The surface covered by the binder was a stretch of β-strands and neighbouring loops on an archaeal UBC core domain-containing protein. It mixed exposed hydrophobic side chains with serines, charged residues and accessible backbone groups. The binder was a helical minibinder of 65 residues.

Target sequence: MPWLPEAIWKRRLESELVLMSESNSGSFSCSADKTVYEIVLNGPGLSKEGGTVSKRGTHLVRVLLKREFPYAGGIEVTWLSPIFHPNIRSEDGKVCIKLINQWAEGQTVKQVVDALKQLLENPNPASPLNHEAADYFEANPNALNFAEPPAFRKPRIVG

Starting binder sequence: SDEPLTDEERSEFFRRMAAAVWEADDRLSSADREAANEYLSRMGKSRKLEEAERIYRGFREFLAR

Structure prediction before any mutation:
Amino acid sequence: MPWLPEAIWKRRLESELVLMSESNSGSFSCSADKTVYEIVLNGPGLSKEGGTVSKRGTHLVRVLLKREFPYAGGIEVTWLSPIFHPNIRSEDGKVCIKLINQWAEGQTVKQVVDALKQLLENPNPASPLNHEAADYFEANPNALNFAEPPAFRKPRIVG
Amino acid sequence: SDEPLTDEERSEFFRRMAAAVWEADDRLSSADREAANEYLSRMGKSRKLEEAERIYRGFREFLAR
């Protein structure tokens, strides 16, 4: 694997954080070594808990920039919040590797985030990592058409 | 106090806040979600423990409304 020299790789990590900070790509936290991003995505999605499919507008993902970044295989994406989606593995939140590999060749973290937003909103049941979710979306093609909830009311206190 | 916020502490605050928004998601309008995201953005940029604690307290008060 042809890796960047370490100093150049670290400089690339620094420029990625600048781009993310300037682009308003969403709320995020980044590790001090700039290899781990935790990012909140907003958009229509589903979760399934205890057999119940629920609508979700808020999602937490992790993007790991590995030593071989920006080359193929250098980005790992994990969906950290619960999600019921054809292209996201239910057991561990792993995201479809074809999307990441195509984007990892010369990609920015911002471009990965944009691709994740597209994937969230446009599930592809034809090549599923979660077959149950693929079946659900095929049977419910309007599943992501959410009505806006009513104005904020009695809050739920979480500890 | 100017005690630094470690990566682990910032991640824990950020994850707890994101989880709370996720748990409340069916009750949030677009405007409420945008306001919650502002708290999350401030937390993600935090470098001092006292600042993170202030942001977290304001966030909890926001969700309690």
């Amino acid at each position: 694997m042809p890796w960047l020299p370490e100093a150049i790789w670290k400089r690339r990590l620094e420029s990625e954080l600048v781009l993310m900070s300037e682009s308003n790509s969403g709320s995020f936290s980044c590790s001090a070594d700039k290899t781990v991003y935790e990012i909140v995505l907003n958009g229509p999605g589903l979760s399934k808990e205890g057999g119940t499919v629920s609508k979700r507008g808020t999602h937490l993902v992790r993007v790991l920039l590995k030593r071989e970044f920006p080359y193929a295989g250098g980005i790992e994406v994990t969906w950290l919040s619960p999600i019921f989606h054809p292209n996201i593995r239910s057991e561990d939140g792993k995201v479809c590797i074809k999307l990441i590999n195509q984007w990892a060749e010369g990609q920015t973290v911002k471009q990965v985030v944009d691709a994740l937003k597209q994937l969230l909103e446009n599930p592809n049941p034809a090549s599923p990592l979660n077959h149950e979710a693929a079946d659900y979306f095929e049977a419910n093609p309007n599943a992501l058409n959410f009505a806006e909830p009513p104005a904020f009311r009695k809050p739920r206190i979480v500890g | 106090s100017d005690e630094p916020l470690t990566d682990e502490e910032r991640s824990e605050f950020f994850r707890r806040m994101a989880a709370a928004v996720w748990e409340a998601d069916d009750r949030l309008s677009s405007a409420d979600r945008e306001a919650a995201n502002e708290y999350l953005s401030r937390m993600g940029k935090s470098r001092k423990l006292e600042e993170a604690e202030r942001i977290y307290r304001g966030f909890r008060e926001f969700l309690a409304r």

Every structure and outcome here came from prediction, and no affinity was measured.

At the start, the binder's first helix lay across the strands, with its Phe14 near target Val40 and Leu60 and its Trp22 near target Arg56 and Pro82. The following loop passed target Gly57 and Thr58, and the second helix ran past target Asn42 and Ser27. Each mutant was made from and compared with the template, meaning the best design so far.

## Mutant 1: A31E

In the A31E variant, predicted recognition of the target was intact. Binder Ala31, in the second helix, had no lasting contact with the target, and glutamate found none either. The added length and charge apparently stayed clear of the interface. The starting design remained the template.

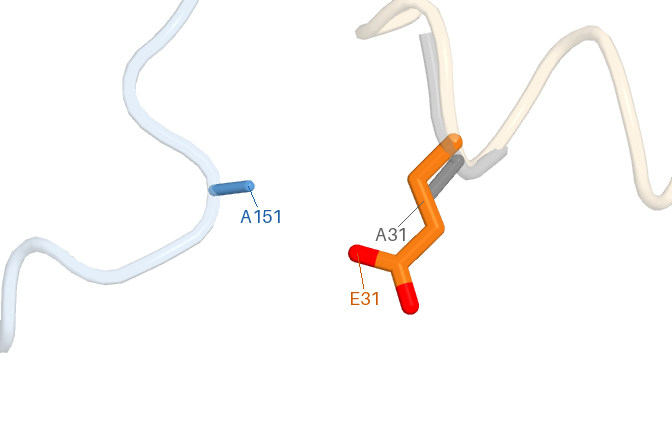
The A31E edit near target Ala151, with the old side chain in gray, the new one in orange and the target in blue. The close-ups each come from a single predicted structure, whose polar contacts are dashed; the text follows the consensus of the predictions, so the two can differ.

## Mutant 2: D25L

From what the model said, D25L likely diminished binding severely. Binder Asp25, in the loop after the first helix, had rested against target Arg56 and Gly57 and hydrogen-bonded to the backbone of Gly57 and Thr58 and to the Thr58 side chain. Leucine, whose side chain cannot form such bonds, kept only the contact with target Gly57.

The binder also shifted. Its Arg15 reached target Leu60, but its Ala18 left Leu60, its Val21 left target Thr58, and its Trp22 lost a backbone hydrogen bond with target Arg56. A polar residue here probably helped hold the first helix in place. The edit was dropped.

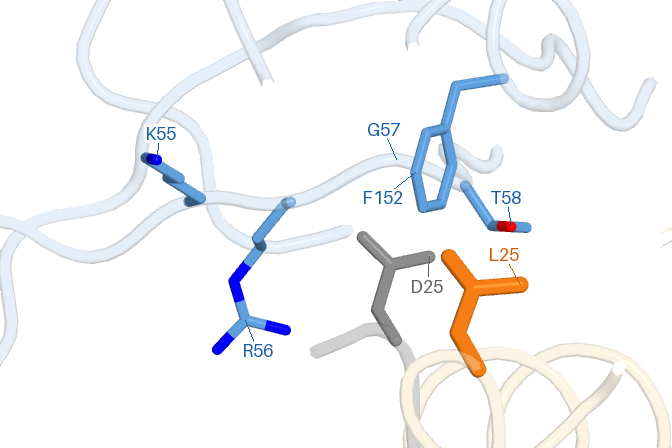
The D25L edit among target Lys55, Arg56, Gly57, Thr58 and Phe152.

## Mutant 3: L28M

Summary for L28M: a neutral change in the prediction. Binder Leu28, in the same loop, only grazed target Pro149, and methionine did likewise. Exchanging similarly sized hydrophobic side chains seemed to matter little at so light a contact. The template kept leucine.

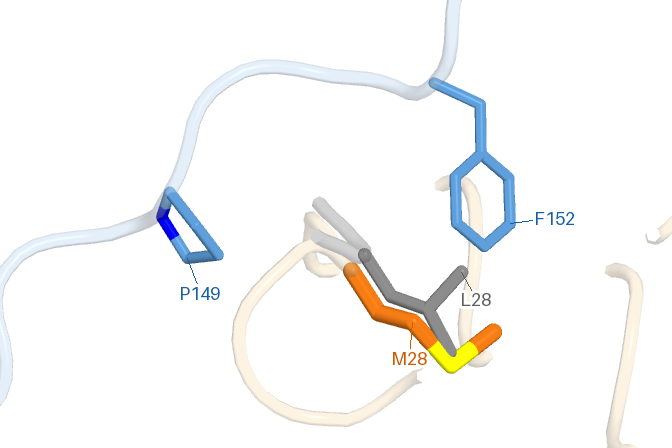
The L28M edit beside target Pro149 and Phe152.

## Mutant 4: L63Y

The L63Y change hurt predicted binding. Binder Leu63, in the third helix, had made no consistent contact, whereas the larger tyrosine lay against Pro155 and Ile157 near the target's C-terminus. Binder Ala24 and Leu28 also met target Pro155, and binder Asp25 settled against target Thr58. These added contacts did not explain the decline, but they showed that a larger interface need not be a better one. The edit was discarded.

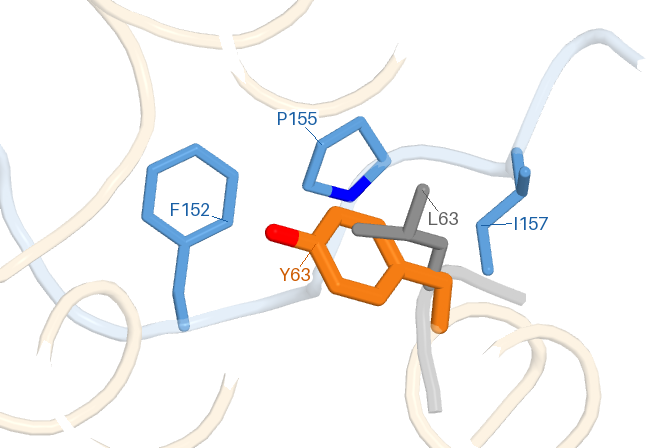
The L63Y edit with target Phe152, Pro155 and Ile157.

## Mutant 5: E50R

With E50R, computed affinity for the target was maintained. Neither glutamate nor arginine engaged the target from this position in the binder's third helix, which was probably why even a charge reversal went unnoticed. The template was unchanged.

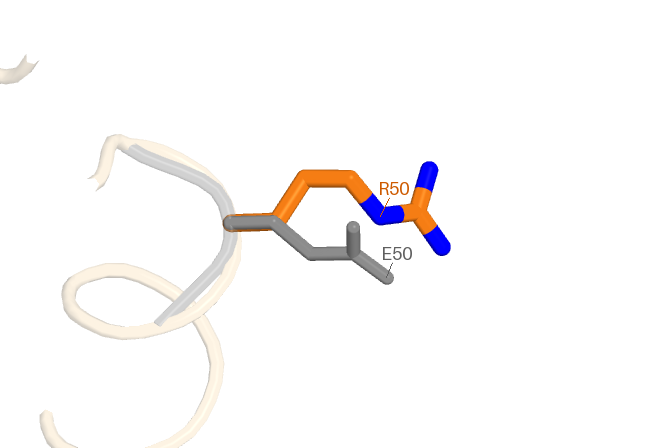
The E50R edit, with the old binder laid onto the new pose and no target residue close enough to draw.

## Mutant 6: D25N

In the D25N variant, modelled recognition of the target was better. Binder Asp25 had hydrogen-bonded to target Gly57 and Thr58. Asparagine bonded instead to the backbone of target Lys55, while staying against target Arg56.

Asparagine is about the size of aspartate, but it is uncharged and its amide can donate a hydrogen bond to a backbone carbonyl. It may therefore have matched this target segment better, at a lower cost for shedding water. This mutant became the template.

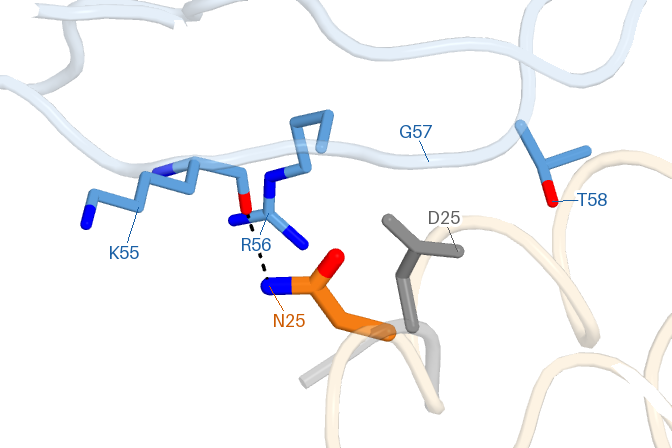
The D25N edit alongside target Lys55, Arg56, Gly57 and Thr58.

## Mutant 7: N25E

According to the model, N25E likely diminished binding. Glutamate gave up binder Asn25's hydrogen bond to the target Lys55 backbone and returned to the aspartate pattern, lying against target Arg56 and Gly57 and bonding to Gly57 and Thr58. Binder Arg15 gained contact with target Leu60, while binder Arg33 lost target Gly57.

Both acids had now fared worse than asparagine, suggesting that the neutral amide suited this site better than a carboxylate, despite the basic target residues nearby. Asn25 stayed in the template.

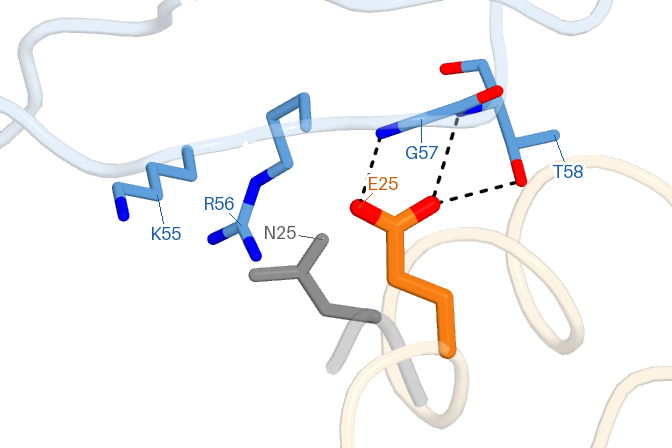
The N25E edit against the target segment from Lys55 to Thr58.

## Mutant 8: F14L

Summary for F14L: a large predicted setback. Binder Phe14, in the middle of the first helix, had covered target Ser27, Phe28, Ser29, Glu38, Val40 and Leu60. With leucine, the binder could not be placed reliably, so no new contacts could be read. Leucine is hydrophobic but lacks a broad, flat ring, and that shape was probably needed to span the strands. The edit was rejected.

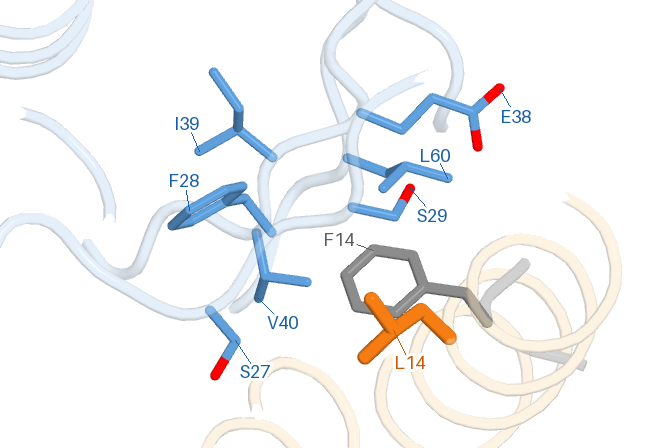
The F14L edit over target Ser27, Phe28, Ser29, Glu38, Val40 and Leu60.

## Mutant 9: E12A

The E12A change helped predicted binding. Neither binder Glu12 nor the alanine replacing it held a contact with the target, so the contacts offered no explanation. Alanine favors helices and may have steadied the first helix, or the removal of a negative charge may have mattered. The edit was carried forward, giving a template with both D25N and E12A.

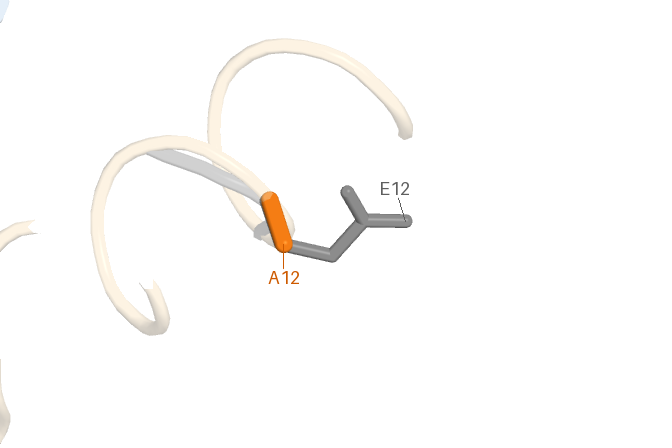
The E12A edit, with no target residue near enough to be shown.

## Mutant 10: R33M

After R33M, expected affinity for the target was maintained. Binder Arg33, in the second helix, had leaned on target Asn42 and Gly57 and hydrogen-bonded to target Thr58. Methionine only brushed Asn42 and Thr58. The arginine's interactions apparently brought little net benefit, as can happen when water competes for the same polar groups. The template retained arginine.

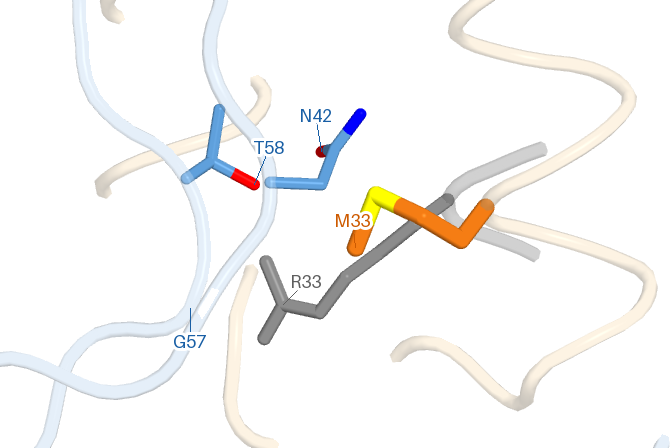
The R33M edit near target Asn42, Gly57 and Thr58.

## Mutant 11: W22M

In the W22M variant, predicted recognition of the target was far poorer. Binder Trp22, late in the first helix, had pressed against target Arg56 and Pro82 and shared a backbone hydrogen bond with Arg56. Methionine lay against target Thr58 and Leu60 instead. Binder Ala18 lost Leu60 and binder Arg10 lost its hydrogen bond to target Ser29, although the binder's own Ser29 gained target Pro149.

A flexible hydrophobic chain seemed unable to replace the wide indole ring, which is well suited to lying against arginine and proline. The edit was dropped.

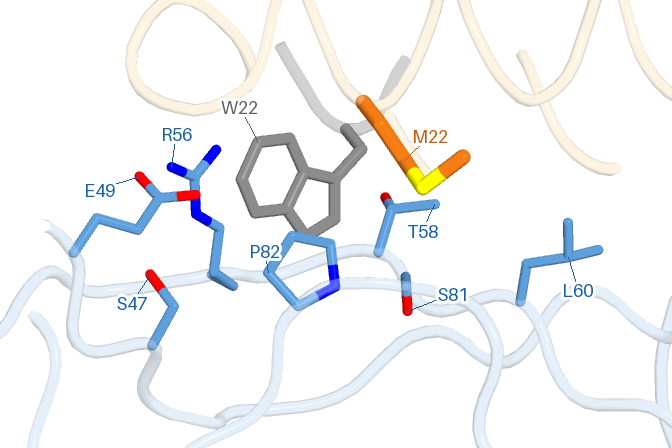
The W22M edit among target Glu49, Arg56, Thr58, Leu60 and Pro82.

## Mutant 12: R65A

From what the model said, R65A likely had no appreciable effect on binding. Arg65, the binder's last residue, had touched target Arg153. Alanine lost that contact, and binder Arg33 also moved off target Gly57. A meeting of like-charged side chains at a chain end was probably worth little. The template stood as before.

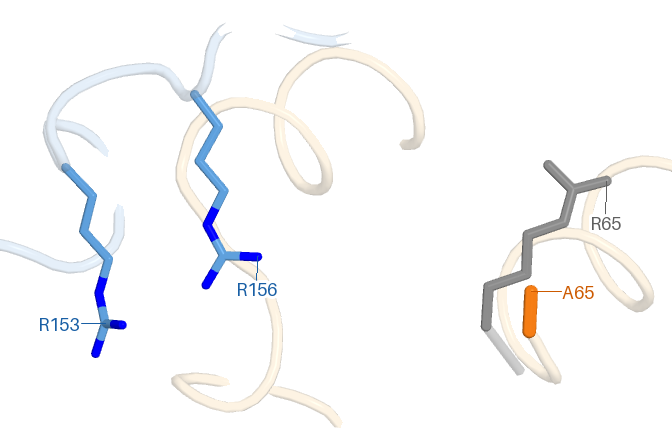
The R65A edit beside target Arg153 and Arg156.

## Mutant 13: N37Q

Summary for N37Q: a neutral change, as computed. Binder Asn37, in the second helix, had a backbone hydrogen bond with target Ser27. The longer glutamine kept it, added bonds to the target's Ser27 side chain and its Ser27 and Val40 backbone, and touched target Asn42. Binder Ser30, Arg33 and Ser41 gained hydrogen bonds with target Glu148, Asn42 and Ser27, respectively.

Meanwhile, binder Asp7 left target Ser31, binder Arg10 lost its bond to target Ser29, and binder Phe14 left target Leu60. Gains along the second helix may have been offset by these losses along the first. The edit was not kept.

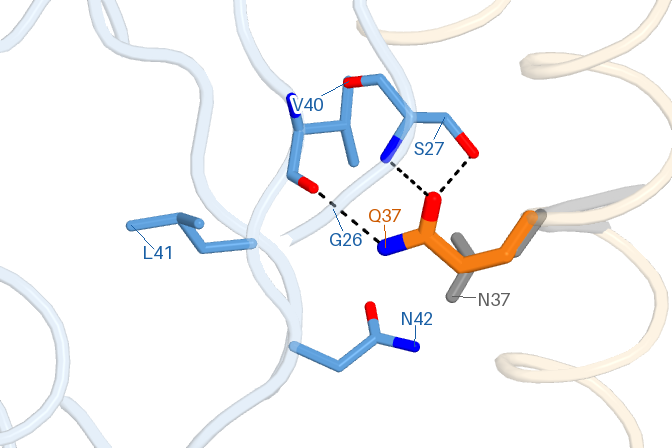
The N37Q edit with target Ser27, Val40 and Asn42.

## Mutant 14: F14H

The F14H change badly hurt modelled binding. Histidine stayed against target Phe28 and Ser29 and hydrogen-bonded to target Ser27 and the Phe28 backbone, but it lacked binder Phe14's contacts with target Glu38, Val40 and Leu60. Binder Asp7 lost its hold on target Ser31 and Ala32, and binder Arg10 its bond to target Ser29.

New contacts from binder Ser30, Asp32 and Arg33 to target Glu148, Ala151 and Asn42 did not compensate. A smaller, polar ring was probably a poor cover for the hydrophobic part of the strands. The template kept phenylalanine.

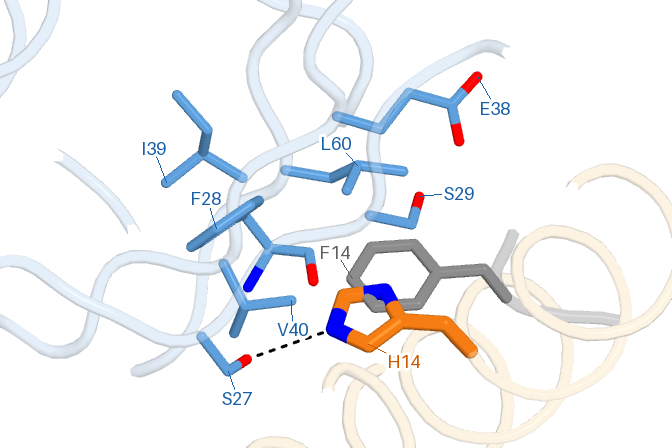
The F14H edit facing target Ser27, Phe28, Ser29, Glu38, Val40 and Leu60.

## Mutant 15: W22Q

With W22Q, predicted affinity for the target worsened sharply. Glutamine preserved binder Trp22's backbone hydrogen bond with target Arg56 but lost the close fit against Arg56 and Pro82. Taken with the methionine result, this suggested that the position's value lay in the large aromatic surface, and that the hydrogen bond alone was insufficient. The edit was discarded.

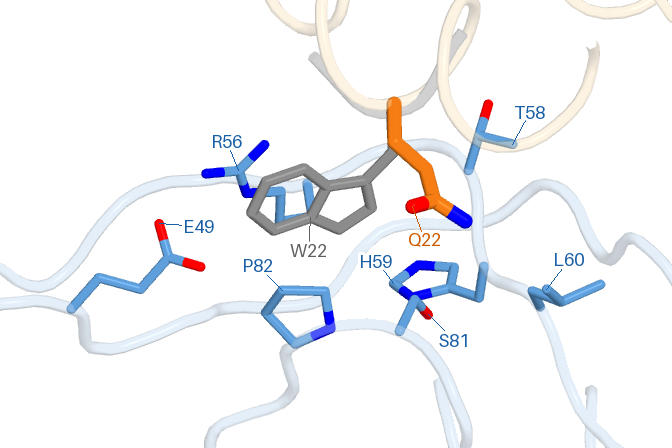
The W22Q edit near target Glu49, Arg56, Thr58, Leu60 and Pro82.

## Mutant 16: L28M

In the L28M variant, now built on the template carrying D25N and E12A, computed recognition of the target was intact. In this background binder Leu28 rested on target Phe152, and methionine did the same. Either hydrophobic side chain appeared adequate against that ring. Leucine remained in the template.

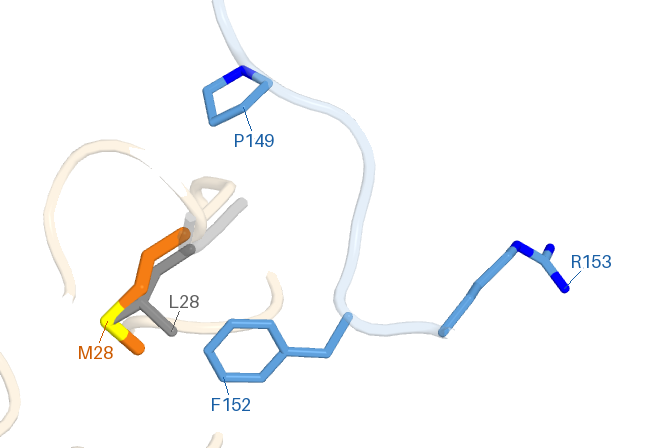
The L28M edit with target Pro149, Phe152 and Arg153.

## Mutant 17: F14V

By the model's account, F14V likely diminished binding greatly. Where binder Phe14 had bridged the strands from target Phe28 to Leu60, valine yielded no trustworthy bound arrangement. It was probably too short to cover that surface, and its β-branched shape also suits helices poorly. Since leucine and histidine had suffered too, loss of the large nonpolar ring was the simplest shared explanation. The edit was rejected.

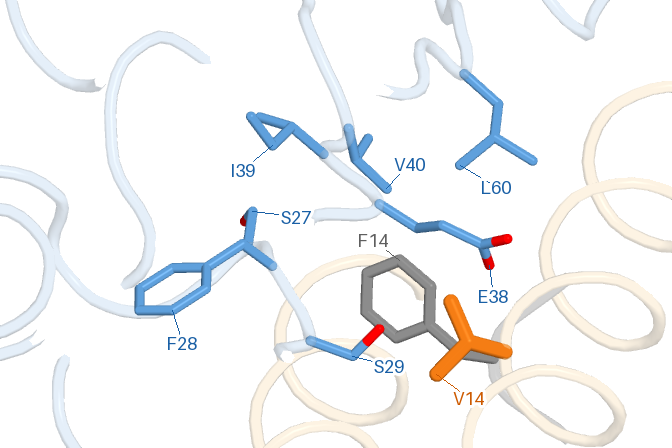
The F14V edit above target Ser27, Phe28, Ser29, Glu38, Val40 and Leu60.

## The final design and the target's preferences

The best design was mutant 9, which carried D25N and E12A. Its modelled interface was confident, and its predicted binding was far better than that of the starting design.

Final binder sequence: SDEPLTDEERSAFFRRMAAAVWEANDRLSSADREAANEYLSRMGKSRKLEEAERIYRGFREFLAR

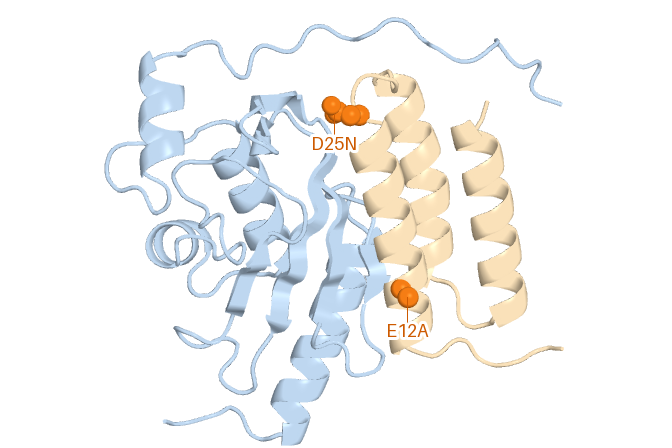
The whole final complex, with the target in pale blue, the binder in pale orange and the side chains changed by E12A and D25N as orange spheres.

The predictions favored a helix laid across the target's strands, with binder positions 14, 22 and 25 carrying the interface. At 14 they favored phenylalanine, a broad nonpolar ring over target Phe28, Val40 and Leu60. At 22 they favored tryptophan against target Arg56 and Pro82. At 25 they favored asparagine, a short neutral amide able to bond to the target Lys55 backbone. Away from the interface, alanine was preferred to glutamate at binder position 12, while the edits tried at 28, 31, 33, 37, 50 and 65 made little difference.

The binder choices to avoid, by the same predictions, were smaller or more polar replacements for either aromatic anchor, leucine or an acid at position 25, and tyrosine at position 63, even though it touched more of the target.